The target is the DUF370 domain-containing protein from Thermaerobacter, and the binder is a nanobody; both chains are numbered sequentially along the sequences shown.

Target sequence: MFLHIGSDAILPCREIVAILDAELLRHSQAVRDLVALQQLEKRVTDLSGGQPRSIVVADRGIFLSPISVLTLRRRGNVLLTEGTAPAR
Starting nanobody sequence: QVQLQESGGGLVQAGGSLRLSCAASGNTSGIVATGWYRQAPGKEREFVASILPSGYSRYADSVKGRFTISRDNAKNTVYLQMNSLKPEDTAVYYCAVIYLPSPRSKRLTQYWGQGTQVTVSS

Predicted starting complex, target first:
Amino acid sequence: MFLHIGSDAILPCREIVAILDAELLRHSQAVRDLVALQQLEKRVTDLSGGQPRSIVVADRGIFLSPISVLTLRRRGNVLLTEGTAPAR
Amino acid sequence: QVQLQESGGGLVQAGGSLRLSCAASGNTSGIVATGWYRQAPGKEREFVASILPSGYSRYADSVKGRFTISRDNAKNTVYLQMNSLKPEDTAVYYCAVIYLPSPRSKRLTQYWGQGTQVTVSS
Repeated sequence: MFLHIGSDAILPCREIVAILDAELLRHSQAVRDLVALQQLEKRVTDLSGGQPRSIVVADRGIFLSPISVLTLRRRGNVLLTEGTAPAR
Repeated sequence: QVQLQESGGGLVQAGGSLRLSCAASGNTSGIVATGWYRQAPGKEREFVASILPSGYSRYADSVKGRFTISRDNAKNTVYLQMNSLKPEDTAVYYCAVIYLPSPRSKRLTQYWGQGTQVTVSS
């Protein structure tokens, strides 16, 4: 099962650890730290043109998506919470 | 805006040590993280080490145990202590910061220094 996360990017659902609201970049030090460390290791892909609505945390890195958390969860038919996905 | 200036590069024999400095100036309050990279001739720029304001650090596997990243918040300076240097460590070393220009922005921008040459002779 794959999830379309913006532009032409798709990810296997089993690789997705969490889908976070991009507003957390404004007010969560832990989320800023996570994304910044991954960006320094060249493991962040910005699909949003600098206007992210969600942060997709995956095994291979972080994707900044222009698609909302709610839409991604509906689109994938997968309930993603802080690092847990249902079996598909 | 923020400016980064690297220093401390030079020529050293294999097994030797160098300490690189990355001094940040300008509007430094937006710096979220600082990292070191290196680029050898004919190769892509590669990650070396990173540090958060808290002191939490990460390293590339190739340098673990030999390199130490640290920071001095009062001087807005990040250091890379390089020990047990090898000829394959020869590269231009760049510092970079991840920068958030305002609390309302969700855009993390990366700024680079100009680089400092490290040459390790056999």

Every structure and every verdict below came from computation on predicted interfaces; none of the binding was tested in the laboratory.

The first step made two changes to the starting design, G35E and L52F. The calculation strongly disfavored the pair, and the starting design stood. Gly35, in CDR1, had only grazed the target's Leu40, while Leu52, in CDR2, had packed against the target's Asp33 and Leu37. With both changes the model settled on no reliable placement, so the new contacts are unknown. Both replacements were bulkier than the originals, which may have crowded a close fit.

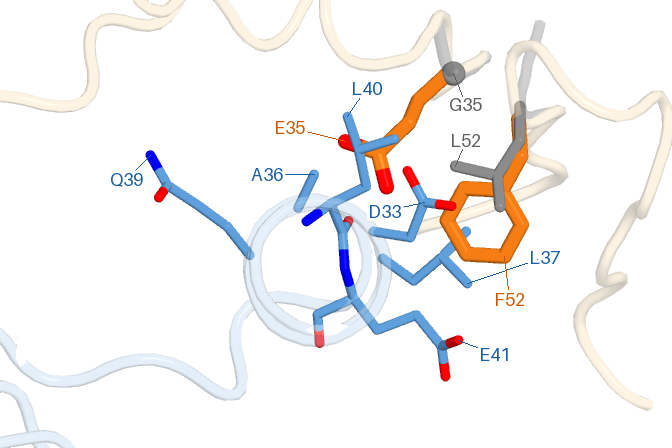
G35E and L52F laid onto the earlier design's pose, with the old side chains in gray, the new ones in orange and target residues including Asp33, Leu37 and Leu40 in blue. In every panel, a dashed line is a polar contact in that particular model; the text follows the consensus of the predictions, so the two can differ.

The next step paired R104V with K106M, both in CDR3. The result was disfavored, and neither change was kept. Arg104 had made a hydrogen bond through its own backbone to the target's Arg26, and Val104 only brushed that residue. Lys106 had packed on the target's Ala22, Glu23, Leu25, Arg26 and Pro52, with a salt bridge to Glu23 and a side-chain hydrogen bond to the backbone of Pro52. Met106 still packed on most of that surface, but being uncharged it could not keep the salt bridge, a likely part of the cost.

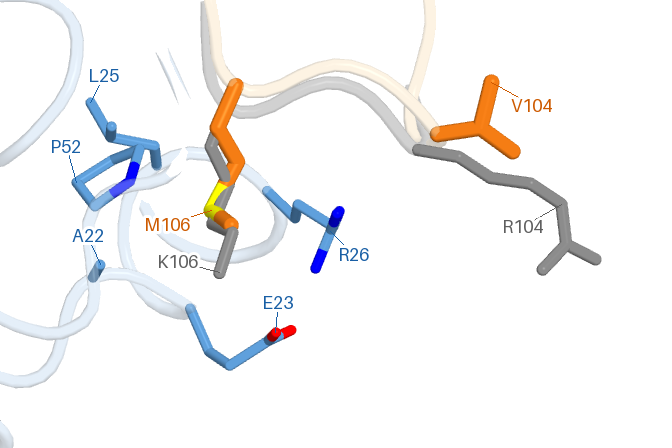
R104V and K106M beside the target's Ala22, Glu23, Leu25, Arg26 and Pro52.

I98W and K106F were then tried together on the starting design, still the best. This pair was strongly disfavored and was dropped. Ile98, in CDR3, had packed on the target's Ala36, Gln39 and Leu40, and Lys106 had held the contacts just described. No trustworthy pose emerged for the variant. Two large aromatic side chains may simply have been too big for the space, though the pair does not show which mattered.

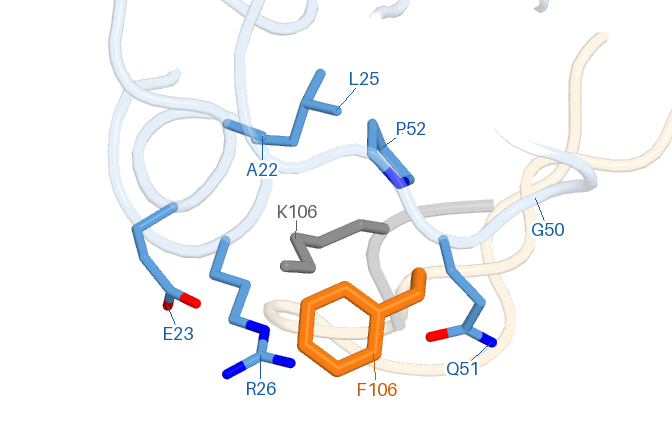
K106F laid onto the earlier design's pose, near the target's Glu23, Arg26 and Pro52.

The following step combined G35T in CDR1 with R58D in CDR2. It was strongly disfavored, leaving the best design so far as it was. Arg58 had packed on the target's Leu37 and Glu41 and formed a salt bridge with Glu41. Asp58 would bring a negative charge toward that negative residue, a plausible source of repulsion. The model gave no dependable arrangement to confirm it, and G35T may have contributed.

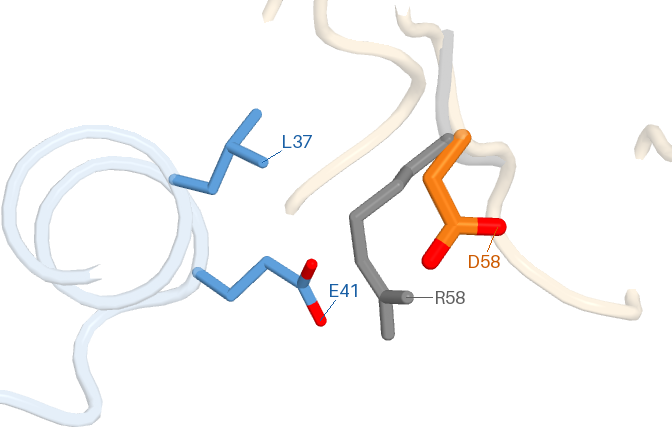
R58D laid onto the earlier design's pose, with the target's Leu37 and Glu41.

Next came P103V and L108I, two changes in CDR3. The calculation came down heavily against them, and both were discarded. Pro103 had made only slight contact with the target's Arg26, and Leu108 had packed on the target's Val35. These were modest swaps among nonpolar residues, yet the predicted pose lost its reliability. The contacts do not explain why.

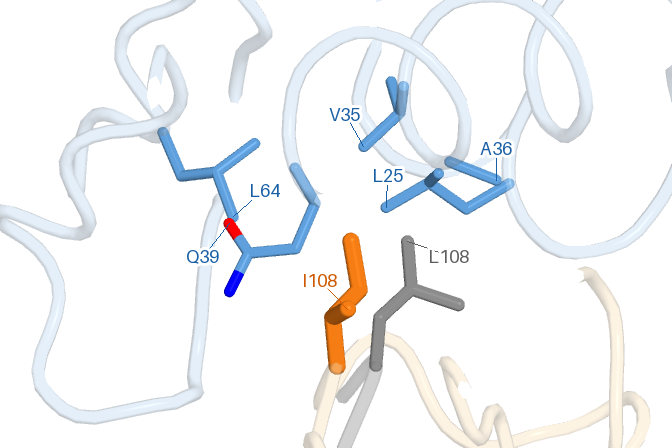
L108I beside target residues including Leu25, Val35, Ala36 and Gln39.

V32M in CDR1 and S50I in CDR2 made up the next step. The pair was strongly disfavored, and the starting design remained the reference. Val32 had packed on the target's Arg32 and Ala36, and Ser50 on its Leu40. Both new side chains were nonpolar, which ought to suit Ala36 and Leu40, but both were also larger. Crowding is a reasonable inference, although the uncertain pose cannot show it.

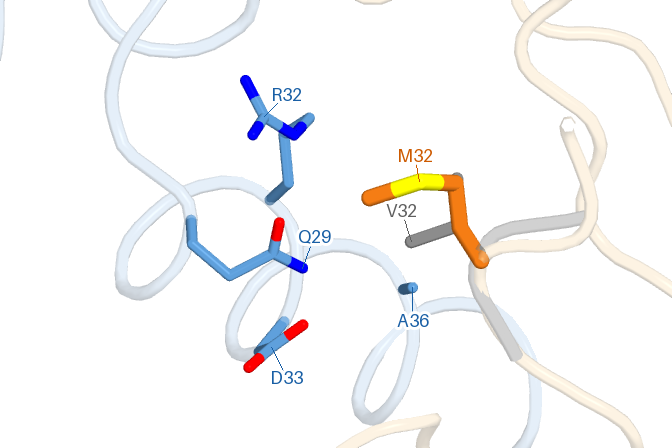
V32M laid onto the earlier design's pose, near the target's Gln29, Arg32, Asp33 and Ala36.

Another step joined Y56L in CDR2 to P103Q in CDR3. It too was strongly disfavored, and nothing was carried forward. Tyr56 had packed on the target's Leu37, while Pro103 had lain lightly against Arg26. The variant had no well-defined pose. Leucine is nonpolar but lacks tyrosine's broad aromatic ring, so lost coverage of Leu37 may have hurt; the share owed to P103Q cannot be separated.

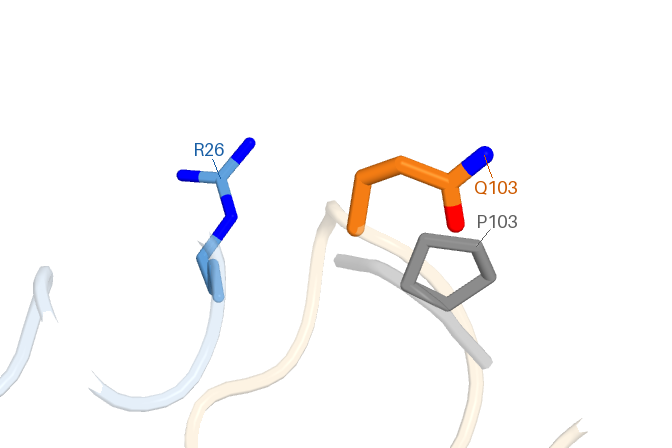
P103Q beside the target's Arg26.

The next pair, again in CDR3, was L100Q with L108F. The calculation favored it, and both changes were carried forward into a new best design. Leu100 had made only slight contact with the target's Leu25 and Arg32; Gln100 formed a side-chain hydrogen bond to the backbone of Leu25. Phe108 packed on the target's Leu25, Arg32, Val35 and Ala36, where Leu108 had reached Val35 alone. The binder's Arg107 lost a hydrogen bond to the backbone of Gly49. The gains probably outweighed that loss, with a polar side chain at 100 and a larger aromatic one at 108, but the pair leaves their shares unknown.

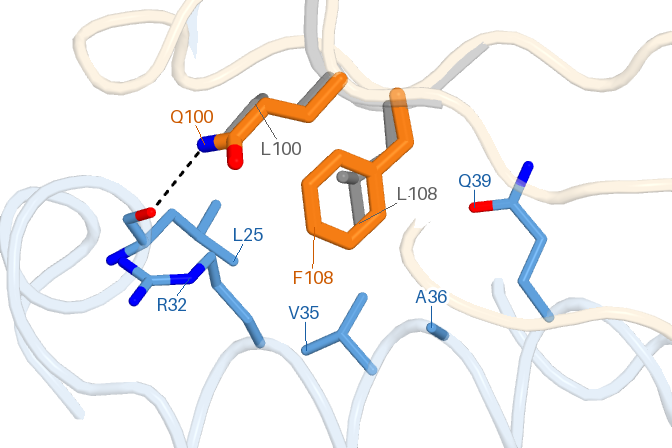
L100Q and L108F beside the target's Leu25, Arg32, Val35, Ala36 and Gln39.

From that design, K106L and F108L were tried together, the second restoring the original leucine. This was favored as well, so Leu106 and Leu108 joined Gln100 in the best design so far. Lys106 had kept its salt bridge to the target's Glu23 but also sat near the like charge of Arg26. Leu106 gave up the salt bridge and packed on Arg26 and Pro52. Leu108 packed on Val35 and gained a hydrogen bond from its own backbone to Gln39. Removing a positive charge from beside Arg26 may have helped, but K106M had done that too in a disfavored pair, so it is at best part of the answer.

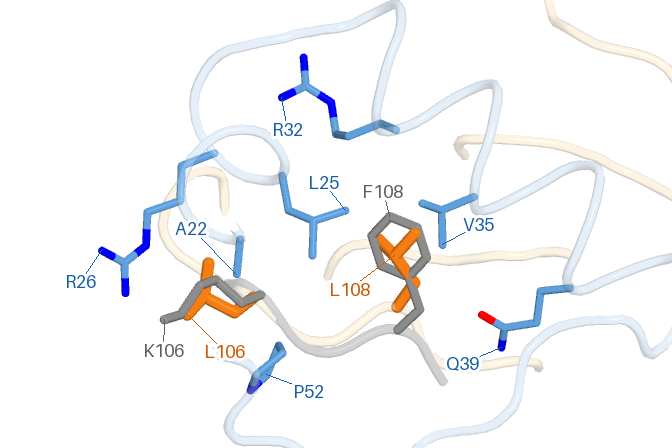
K106L and F108L beside target residues including Arg26, Val35, Gln39 and Pro52.

T34W in CDR1 and R58H in CDR2 were then introduced into the new best design. The pair was disfavored and went no further. Residue 34 made only slight contact with the target's Leu40 both before and after, despite tryptophan's size. His58 kept a hydrogen bond to Glu41 but lost Arg58's salt bridge and its packing on Leu37 and Glu41. Ser50 also stopped packing on Leu40. The weaker hold on Glu41 is the likeliest reason in view.

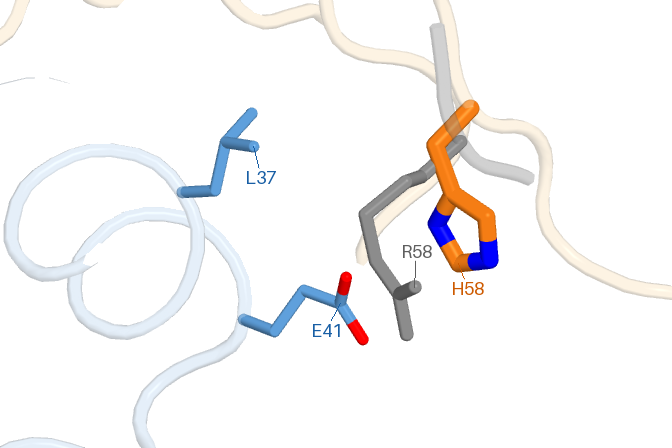
R58H beside the target's Leu37 and Glu41.

The next step changed two CDR2 positions, S50T and Y56S. It was strongly disfavored, and the best design so far was unchanged. Ser50 had packed on the target's Leu40 and Tyr56 on its Leu37. Serine at 56 is small and polar, a poor replacement for an aromatic ring over a leucine, which may account for some of the damage. Without a confident pose, the part played by S50T stayed hidden.

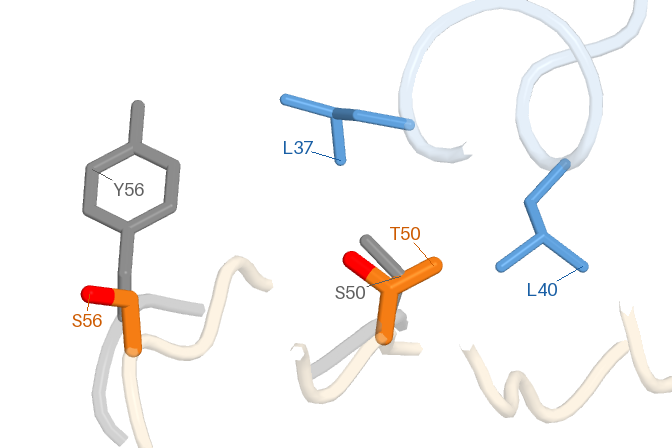
S50T and Y56S beside the target's Leu37 and Leu40.

G35L in CDR1 was next combined with R104L in CDR3. The calculation strongly disfavored the result, and both were set aside. Gly35 still only skimmed Leu40, and Arg104 still held the target's Arg26 through a backbone hydrogen bond. The variant's placement was unreliable. Leucine adds considerable bulk at 35, a possible cause, but R104L cannot be cleared of blame.

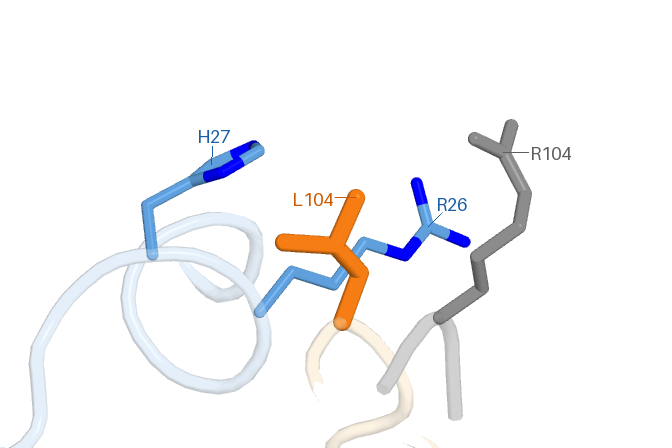
R104L laid onto the earlier design's pose, near the target's Arg26 and His27.

Then G35I was tried with S50E. Once more the pair was strongly disfavored, and the earlier residues stayed. Ser50 had packed on the target's Leu40, a nonpolar neighbor with little to offer a charged glutamate. That mismatch, together with added bulk at both positions, may explain the outcome, though the model could not place the variant with confidence.

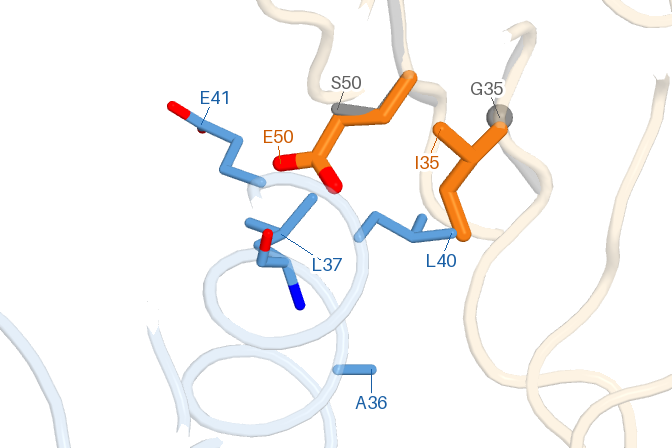
G35I and S50E laid onto the earlier design's pose, near the target's Ala36, Leu37, Leu40 and Glu41.

R58G in CDR2 and P103S in CDR3 formed the next step. It was disfavored, and neither change was retained. Gly58 had no steady contact with the target, so Arg58's salt bridge to Glu41 and its packing on Leu37 and Glu41 were gone. Ser50 again lost its packing on Leu40. Ser103 touched Arg26 as lightly as Pro103 had. The missing charged side chain at 58 is the plainer explanation.

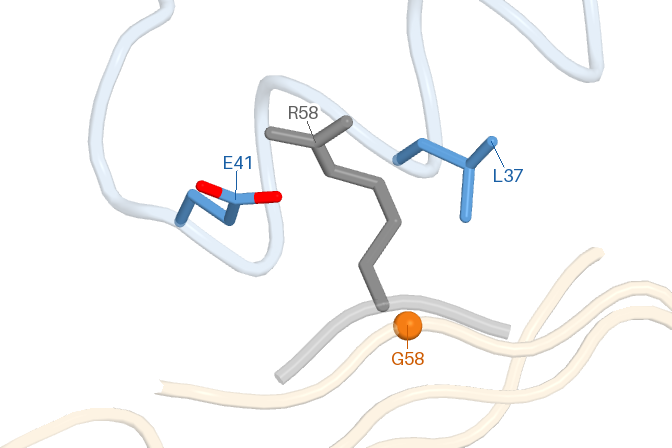
R58G beside the target's Leu37 and Glu41.

Two acids were brought into CDR3 next, Q100D and L106E. They were strongly disfavored, and the best design so far held. Asp100 formed a salt bridge with the target's Arg32 and packed on it, but Gln100's hydrogen bond to the backbone of Leu25 was gone. Glu106 packed on Arg26 and no longer on Pro52. Opposite charges near arginines were evidently not enough; a negative side chain at 106 may also have suffered from the target's nearby Glu23.

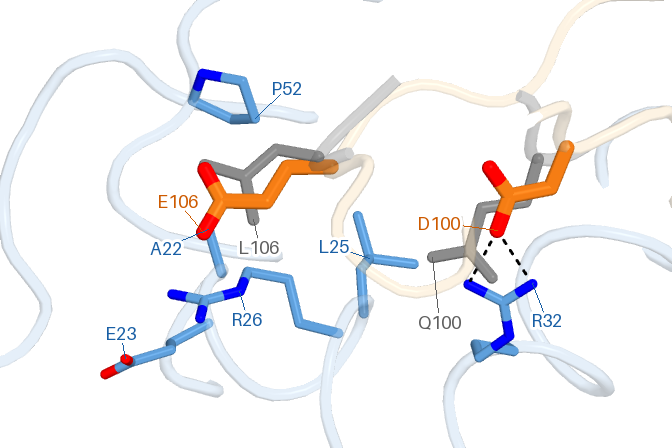
Q100D and L106E beside target residues including Glu23, Leu25, Arg26, Arg32 and Pro52.

A33I in CDR1 and R107Y in CDR3 followed. The calculation strongly disfavored them, so Ala33 and Arg107 remained. Ile33 actually packed on the target's Ala36, Leu37 and Leu40, which Ala33 had at most grazed, and Tyr107 made only light contact with Leu25 and Gly50. Meanwhile the framework weakened: Arg45 lost its backbone hydrogen bond to Lys42, and Phe47 lost its packing on Leu40 and Glu41. The larger side chain at 33 may have disturbed that neighboring contact.

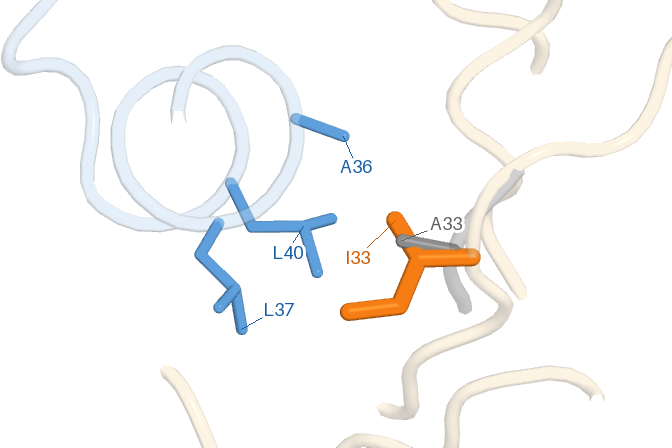
A33I beside the target's Ala36, Leu37 and Leu40.

The next step put a different pair at the same positions, A33F and R107H. It was strongly disfavored too, and the design was not altered. Ala33 had barely met Ala36 and Leu40, and Arg107 had lightly touched Gly50. No reliable pose was predicted. Phenylalanine is much larger than alanine, so crowding at 33 is again plausible, with R107H an unresolved partner.

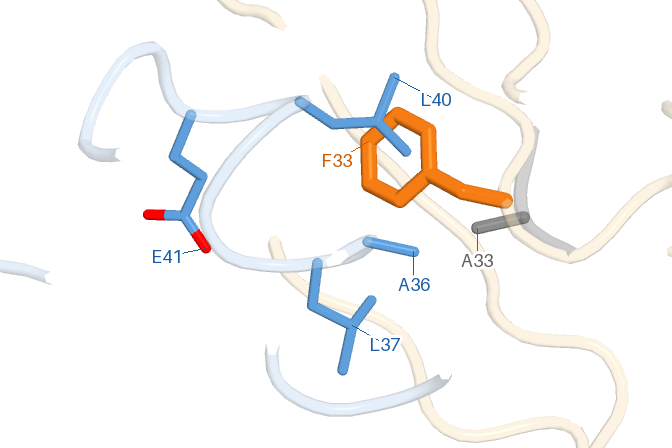
A33F laid onto the earlier design's pose, near the target's Ala36, Leu37, Leu40 and Glu41.

I98M and L106Y were then tested together in CDR3. The pair was strongly disfavored, and Ile98 and Leu106 were kept. Met98 packed on the same target residues as Ile98: Ala36, Gln39 and Leu40. Tyr106 packed on Ala22, Glu23, Leu25 and Arg26 and hydrogen-bonded to Glu23, while Gln100 gained a hydrogen bond to Arg32. Yet Arg45 lost its backbone hydrogen bond to Lys42, and Phe47 and Ser50 no longer packed on Leu40. Tyrosine's bulk may have bought local contacts at the expense of those elsewhere.

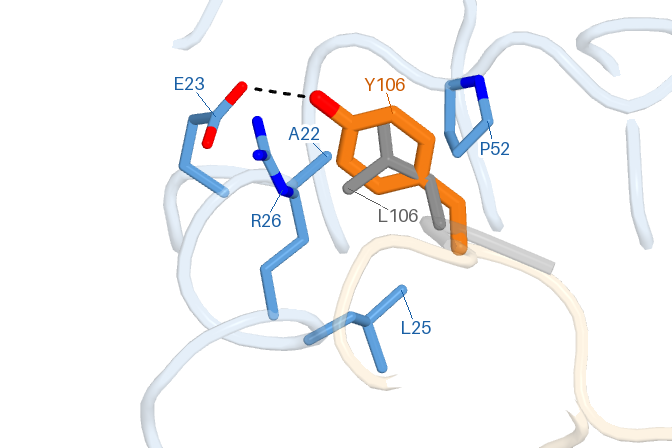
L106Y beside the target's Ala22, Glu23, Leu25, Arg26 and Pro52.

The best design overall was therefore the one carrying L100Q and K106L, with the original Leu108 restored. The calculation strongly favored it over the start, with moderate confidence in its predicted interface.

Final nanobody sequence: QVQLQESGGGLVQAGGSLRLSCAASGNTSGIVATGWYRQAPGKEREFVASILPSGYSRYADSVKGRFTISRDNAKNTVYLQMNSLKPEDTAVYYCAVIYQPSPRSLRLTQYWGQGTQVTVSS

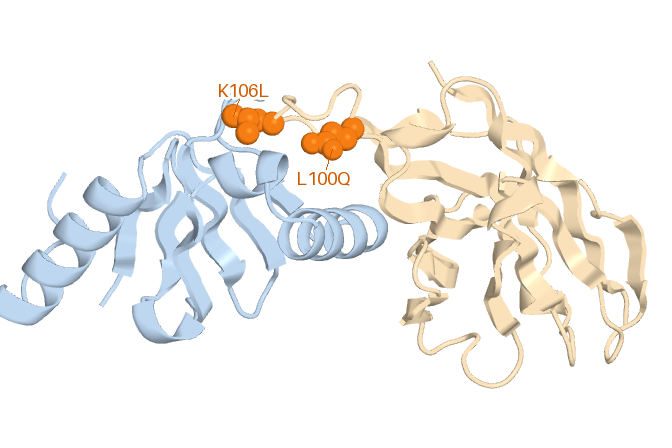
The whole final complex, with the target in pale blue, the binder in pale orange and the side chains that differ from the start as orange spheres.

What the predictions favor for this target is a compact, mostly nonpolar fit with a few well-placed polar contacts. Along the target's Ala36, Leu37 and Leu40, the binder does best to keep Val32, Leu52 and Ile98 as nonpolar side chains of moderate size, with Tyr56 supplying an aromatic ring over Leu37. Ser50 should stay small, and Gly35 and Ala33 smaller still: every larger residue tried at these three positions belonged to a strongly disfavored pair. Position 58 wants arginine, to pair with the target's Glu41; histidine, glycine and aspartate all came in disfavored pairs. The framework contacts of Tyr37, Arg45 and Phe47 around Leu40, Glu41 and Lys42 are worth protecting.

In CDR3, glutamine at 100 is favored for its hydrogen bond to the backbone of Leu25, and leucine at 106 for packing on Arg26 and Pro52. Large aromatics or an acid at 106 are best avoided. Leucine suits 108, although phenylalanine was also tolerated there in a favored pair. Arg104 and Pro103 are safest left alone, for reasons the contacts only partly show. Because the changes were always made in pairs, these single-position lessons remain inferences. The broader caution is that added contacts at one point were not favored when they came with losses elsewhere in the interface, as with A33I and L106Y.